# Side-chain variation in a nanobody designed against a Poribacteria GspC protein

The target, a type II secretion system protein GspC N-terminal domain-containing protein from Poribacteria bacterium, is represented by this sequence: MDTPRPSEPYRLLGTILASNGNSPPRAIIQTTAGHQTHLVTTGDNLDAETKIVDIQHRQVTLSTNGKQRTLRLDIRF

The starting binder is a 123-residue nanobody: QWQLVESGGGLVQAGGSLRLSCTASGFTFSNYLNGWYRQTAGNEREWVAFIDDNGGTAYADSVKGRFTISRDNAKNTVYLQMNSLKPEDTAVYYCAAIVIPPGGSGPDQKTYWGQGTPVTVSS

Here is the predicted structure of the unmutated complex.
């Protein structure tokens, strides 16, 4: 059966949050088309137009051309 | 030339345990994100666990509380301890190393894969 066609080119695989705040938070983000996995932190560019704004336990905020959106950990694809 | 070699797979009964190992040659793990993926026939590789350069870990919801990732930088080896195994854990398990370019993420991150180690969990 066909997988749903996402409108979002990225999906959130997981987050790594430091227990004491001494390390920057990290997110593991995968492209939906090419299945390329990225390890990112706040302020990193995911592509030429997309930047990581915030990383929380189960969500990441992106900004593409100044417009923000949220990726959430989803146990279903 | 560098490579990742997985070992420790095999056949085990449901409820049992296995410990997978992944050893690097030609480079060291200390500057890489390490992870495990798994794949069943006809499906995409599914992410299982990551460990970062600071020892922080993340797990897929399907394995939380059962699987533990760890790393021994002196041995260039990452491990996946798999407990309370279920038939649905049956897959070929792949070790991955993700190289982070200077200046952070981007399309230039490159993932290196091992050849895989098969795990079969019988009911």
């Amino acid at each position: 059966m066909d997988t749903p066609r996402p409108s979002e080119p990225y999906r959130l695989l997981g987050t790594i949050l430091a227990s004491n705040g001494n390390s920057p938070p990290r997110a593991i983000i995968q492209t939906t088309a090419g299945h390329q996995t990225h390890l990112v932190t706040t302020g990193d560019n995911l592509d030429a137009e997309t930047k990581i704004v915030d990383i929380q336990h189960r969500q990441v905020t992106l900004s593409t051309n100044g417009k923000q959106r949220t990726l959430r950990l989803d146990i279903r694809f | 030339q560098w490579q990742l070699v997985e070992s420790g797979g095999g056949l085990v009964q449901a409820g049992g345990s296995l410990r997978l190992s992944c050893t690097a040659s030609g480079f060291t793990f200390s500057n890489y994100l390490n992870g495990w993926y798994r794949q069943t026939a006809g499906n995409e590789r599914e992410w299982v666990a990551f460990i970062d350069d600071n020892g922080g870990t993340a797990y897929a919801d399907s394995v939380k509380g059962r699987f533990t990732i760890s790393r021994d930088n002196a041995k260039n080896t990452v491990y996946l301890q798999m407990n309370s195994l279920k038939p649905e854990d049956t897959a070929v398990y792949y070790c991955a190393a993700i190289v982070i370019p200077p200046g952070g993420s981007g399309p230039d991150q490159k993932t290196y894969w091992g050849q895989g180690t098969p795990v079969t969990v019988s009911s």

Numbering is sequential along each chain and follows no antibody scheme.

The site lies mostly on β-strands. Binder L33, W47, F50, A58 and I100 cover a hydrophobic surface formed by target L13, G14, I16, I28 and L39. At one edge, D52 and D53 of the binder's CDR2 loop form salt bridges with target R26. At another, CDR3 reaches target H38, D44 and N45.

All structures and changes in binding described here are computed, with none measured experimentally. Each step mutates the parent, meaning the best design so far, and only an improvement replaces it.

## 1. Positions 33 and 57

The first step makes two mutations, L to R at position 33 and T to Y at position 57. In CDR1, L33 rests against target L39, while T57 in CDR2 grazes target I16. For this binder, the pair is predicted to hinder binding. No reliable pose emerges. A charge beside L39 is a plausible cause, although the tyrosine may contribute.

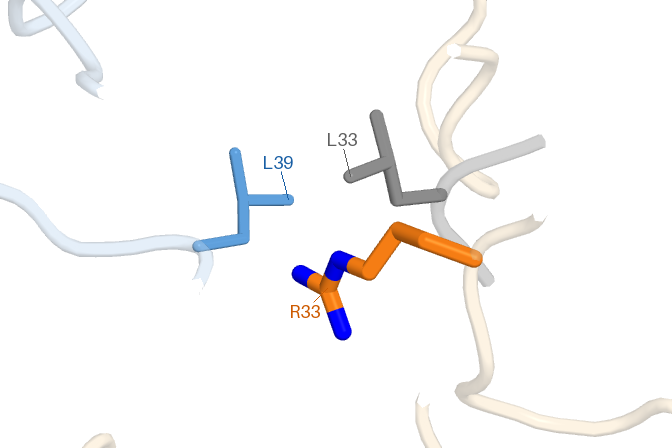
L to R at position 33 beside target L39, with the old side chain gray, the new one orange and the target blue. The close-ups each come from a single predicted structure, whose polar contacts are dashed; the text goes by what most predictions agree on, which may be fewer bonds.

## 2. Positions 107 and 111

CDR3 receives P to Q at position 107 and T to S at position 111. P107 lightly touches target H38 and L46, and T111 brushes target T37. Predicted binding is down against the parent. The variant cannot be placed with confidence; losing proline may loosen the loop.

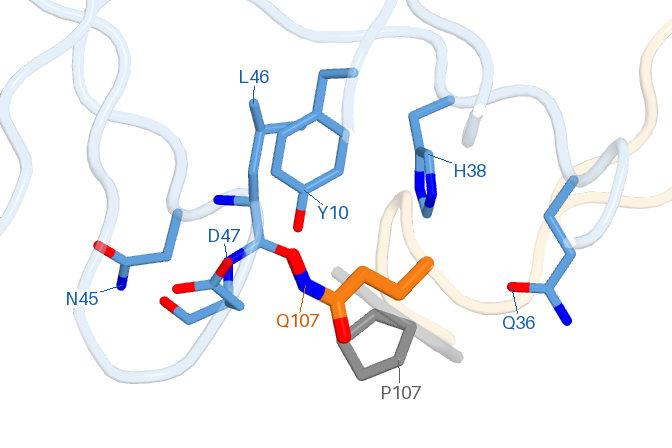
P to Q at position 107, near target H38, L46 and D47.

## 3. Position 54

N to R at position 54 replaces a CDR2 residue that hydrogen-bonds to target S23. Due to this mutation, the modelled interaction is reinforced, and the variant becomes the parent. R54 hydrogen-bonds to the backbone of target P24 and lies against target R26. Arginines can stack despite their like charges, so these contacts may outweigh the repulsion.

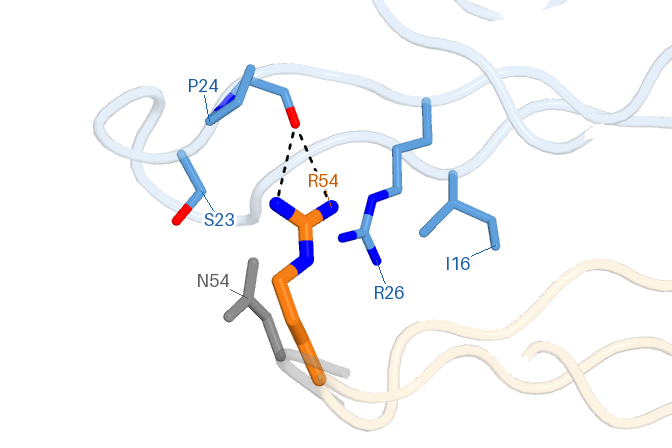
N to R at position 54, near target S23, P24 and R26.

## 4. Positions 53 and 54

D to Y at position 53 accompanies R to L at position 54. D53 forms a salt bridge with target R26, and R54 contacts target P24 and R26. The pair is expected to hinder binding severely. The pose is uncertain, but neither new side chain could supply the former charge pairing.

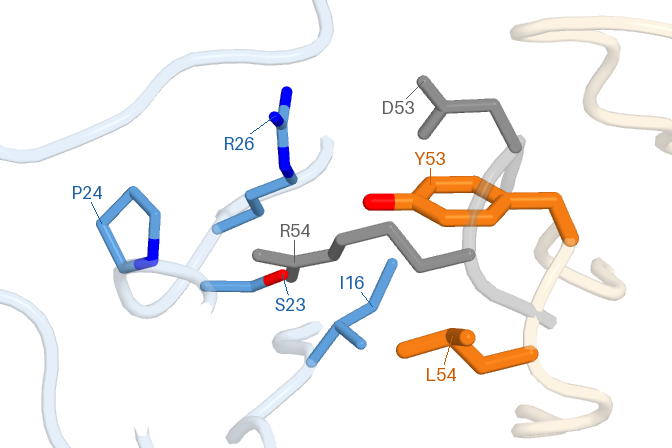
D to Y at position 53 and R to L at position 54, near target P24 and R26.

## 5. Position 54

R to W at position 54 alone exchanges the arginine beside target P24 and R26 for an aromatic residue. Computed binding falls below the parent's. No dependable structure results, though a rigid indole may be less able to reach the target backbone.

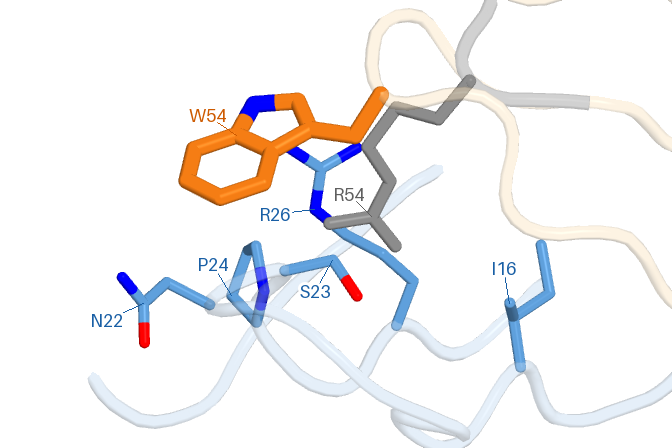
R to W at position 54, near target S23, P24 and R26.

## 6. Positions 52 and 54

R to W at position 54 recurs, now with D to Y at position 52. Like R54, D52 meets target R26, in its case through a salt bridge, and it also touches target I16. The predicted interaction is strongly undermined, leaving no credible pose. The loss exceeds that from tryptophan alone, suggesting that the charge or small size of D52 matters.

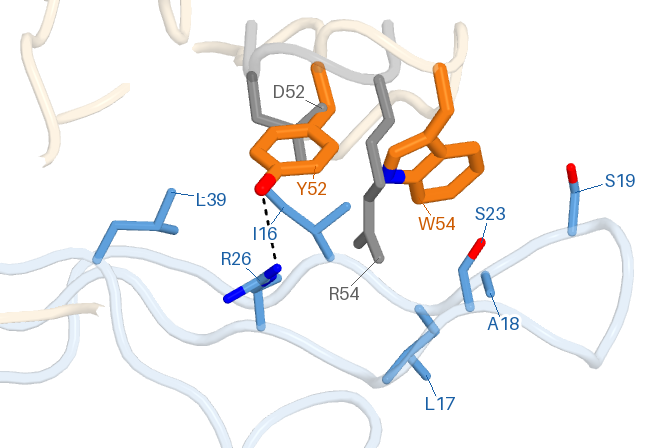
D to Y at position 52 and R to W at position 54, near target I16 and R26.

## 7. Positions 58, 99 and 109

This step combines A to V at position 58, V to R at position 99 and Q to R at position 109. A58 skims target T15, I16 and I28, and V99 has no stable contact. Q109 leans on target H38 and hydrogen-bonds to the target's L39 backbone.

Together, the mutations are predicted to help binding, and all are carried forward. V58 fits against target G14, I16 and I28, while binder F50 gains contact with target T37. R99 makes no lasting contact, and the R109 backbone hydrogen-bonds to target Q36. Fuller hydrophobic packing at position 58 is a plausible explanation, but it is not isolated.

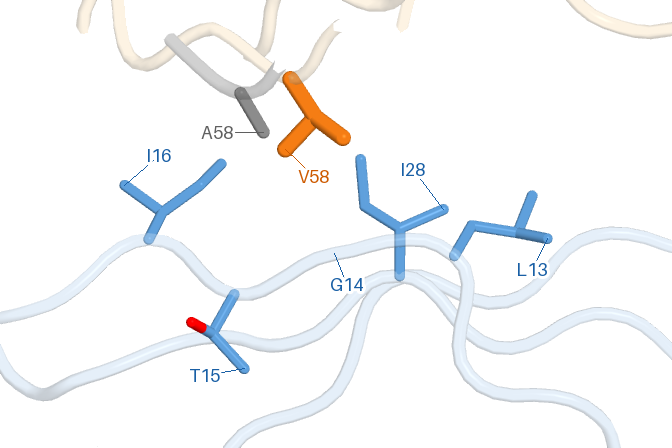
A to V at position 58, near target G14, I16 and I28.

## 8. Positions 50 and 53

CDR2 takes F to Y at position 50 and D to E at position 53. F50 sits on target L13, I28 and T37, and D53 pairs with target R26. Predicted binding is far down against the parent. With the pose unresolved, either a buried hydroxyl or an overlong acidic side chain could be responsible.

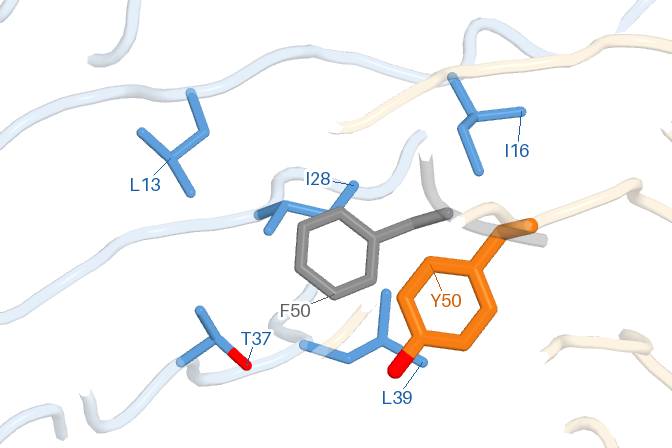
F to Y at position 50, near target L13, I28 and T37.

## 9. Position 56

G to F at position 56 adds a ring where CDR2 only grazes target I16. Due to this mutation, the computed interaction is greatly weakened, and no convincing pose remains. The loop may need glycine's small size or its backbone freedom.

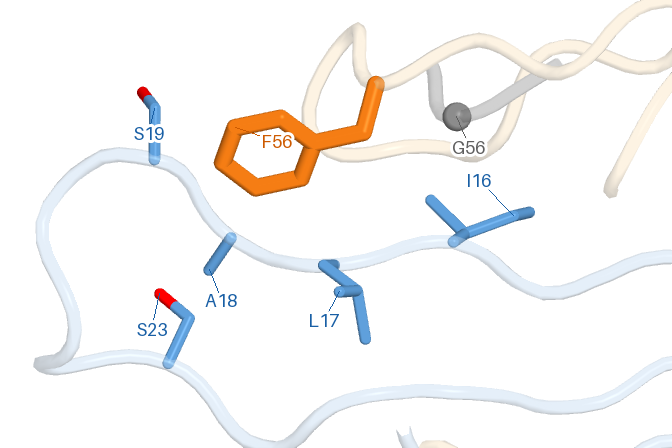
G to F at position 56, near target I16, L17 and A18.

## 10. Positions 54 and 102

R to S at position 54 comes with P to A at position 102. R54 lies along target R26, whereas P102 in CDR3 has no consistent partner. For this binder, the pair is expected to hinder binding. S54 scarcely reaches target S23 and R26, and A102 remains unengaged. Lost packing is a likely cause, although CDR3 flexibility may also change.

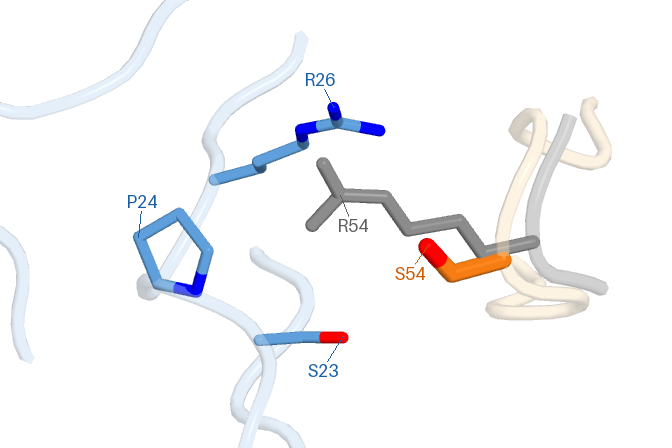
R to S at position 54, near target S23 and R26.

## 11. Positions 54 and 103

The mutations are R to D at position 54, which adjoins target R26, and G to Y at position 103, which brushes target D44. Modelled binding drops far below the parent's. The binder shifts, bringing D54 against target N20 and Y103 just within reach of target T42. The new acid thus forms no salt bridge with R26, and either mutation could drive the shift.

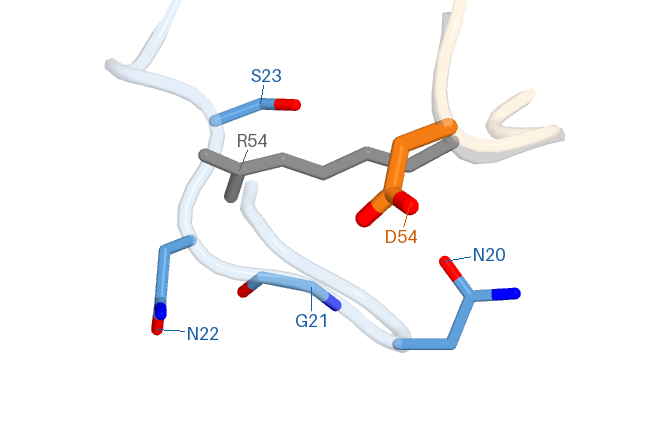
R to D at position 54, near target N20 and S23, with the old binder laid onto the new pose.

## 12. Position 50

F to R at position 50 replaces the ring that covers target L13, I28 and T37. The predicted interaction is severely undermined. No trustworthy pose is found, probably because this largely nonpolar surface cannot compensate for burying a charge.

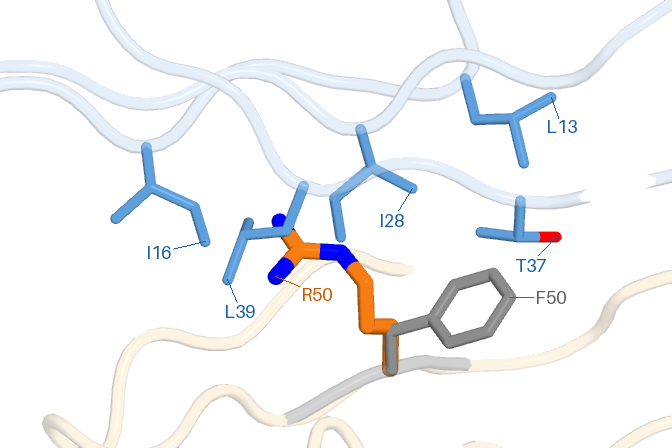
F to R at position 50, overlaid on the parent's pose near target L13, I28 and T37.

## 13. Positions 58 and 106

V to I at position 58 is paired with G to A at position 106. V58 contacts target G14, I16 and I28, while G106 has no steady contact in this parent. The pair is predicted to help binding and is retained. I58 meets target L13, G14 and I28, as binder F50 gives up L13. A106 lightly touches target N45 and L46. Either added carbon may improve the fit.

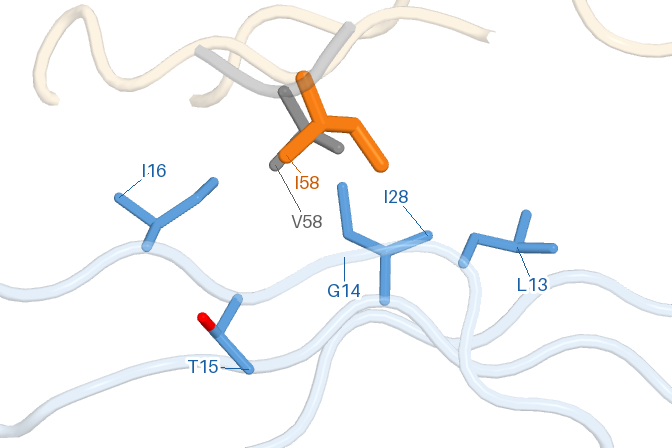
V to I at position 58, near target L13, G14 and I28.

## 14. Positions 52 and 56

D to N at position 52 joins G to F at position 56. D52 contacts target I16 and pairs with target R26, and G56 skims I16. Expected binding is sharply down against the parent, with no reliable pose. Asparagine removes the salt bridge's negative charge, but F56 alone is very costly in step 9, so the amide's share is unknown.

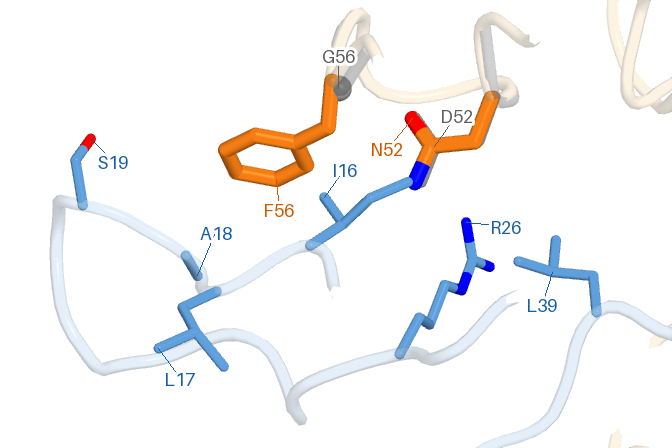
D to N at position 52 and G to F at position 56, overlaid on the parent's pose near target I16 and R26.

## 15. Positions 31 and 109

This step makes N to T at position 31 and R to Q at position 109, restoring the original glutamine. N31 in CDR1 has no stable contact, while R109 rests on and hydrogen-bonds to target H38.

Due to these mutations, the modelled interaction is reinforced, and both are kept. Q109 preserves the H38 contacts and adds a hydrogen bond to the target's L39 backbone. Binder G104 gains a backbone hydrogen bond with target N45, and binder A106 both touches and hydrogen-bonds to target H38. Since T31 remains unengaged, glutamine may be seating CDR3 more closely, although the mutations are not separated.

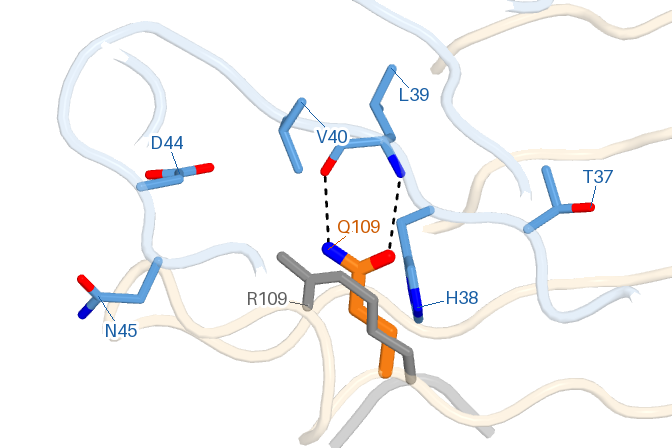
R to Q at position 109, near target H38, L39 and N45.

## 16. Positions 50 and 56

F to I at position 50 accompanies G to H at position 56. F50 covers target I28 and T37, and G56 grazes target I16. The pair is predicted to hinder binding greatly. I50 retains only I28, and H56 presses on I16. Binder S105 gains contact with target N45, but G104 loses its hydrogen bond there. Both reduced packing and the loss of glycine may contribute.

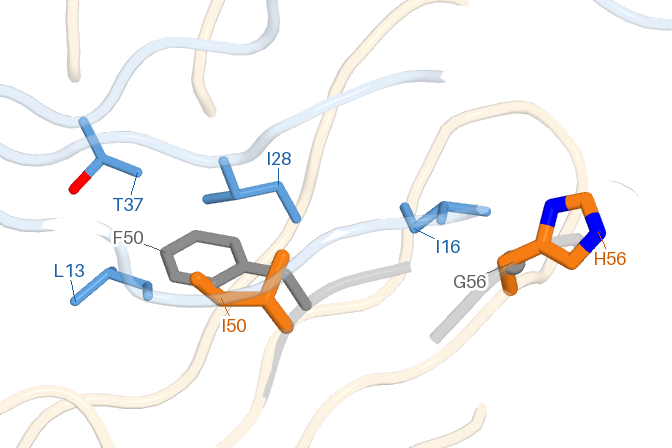
F to I at position 50 and G to H at position 56, near target I16, I28 and T37.

## 17. Positions 33 and 50

L to A at position 33 comes with F to Q at position 50. L33 lies on target I28 and L39, and F50 on target I28 and T37. Computed binding is far below the parent's. The pose is unresolved, but a shorter side chain and a polar one presumably leave the hydrophobic surface poorly covered.

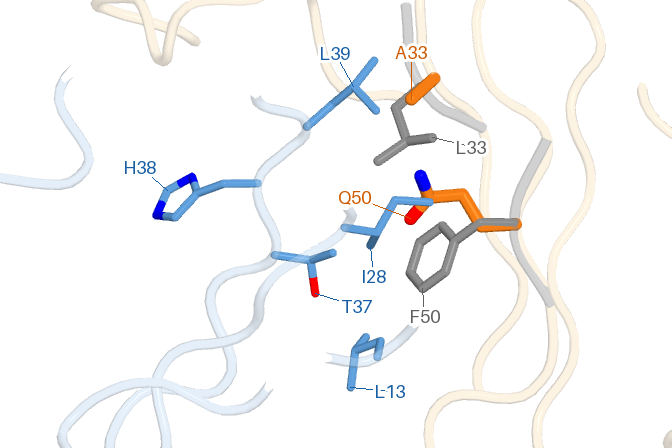
L to A at position 33 and F to Q at position 50, overlaid on the parent's pose near target I28, T37 and L39.

## The resulting design and the target's preferences

The best design is the variant from step 15: QWQLVESGGGLVQAGGSLRLSCTASGFTFSTYLNGWYRQTAGNEREWVAFIDDRGGTIYADSVKGRFTISRDNAKNTVYLQMNSLKPEDTAVYYCAAIRIPPGGSAPDQKTYWGQGTPVTVSS

It differs from the start by T31, R54, I58, R99 and A106. Its predicted binding is far better, and its interface is modelled with confidence.

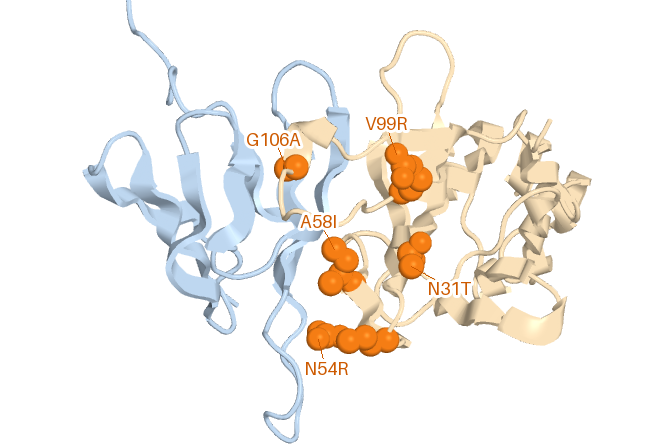
The final complex, with the target pale blue, the binder pale orange and side chains that differ from the start as orange spheres.

The predictions favor a hydrophobic centre, with binder L33, W47, F50, I58 and I100 covering target L13, I28 and L39. Every variant lacking F50 fares far worse, while larger branched side chains at position 58 appear in improved designs.

Around target R26, they favor aspartates at binder positions 52 and 53 and arginine at 54, with glycine nearby at 56. In CDR3, they favor A106, P107 and Q109, in a loop that hydrogen-bonds to target H38, L39 and N45. Several of these preferences rest on combined mutations.

The changes to avoid, on this computed evidence, are charge or polarity in the hydrophobic centre, bulky rings at binder position 56, and replacement of the charged binder residues around target R26.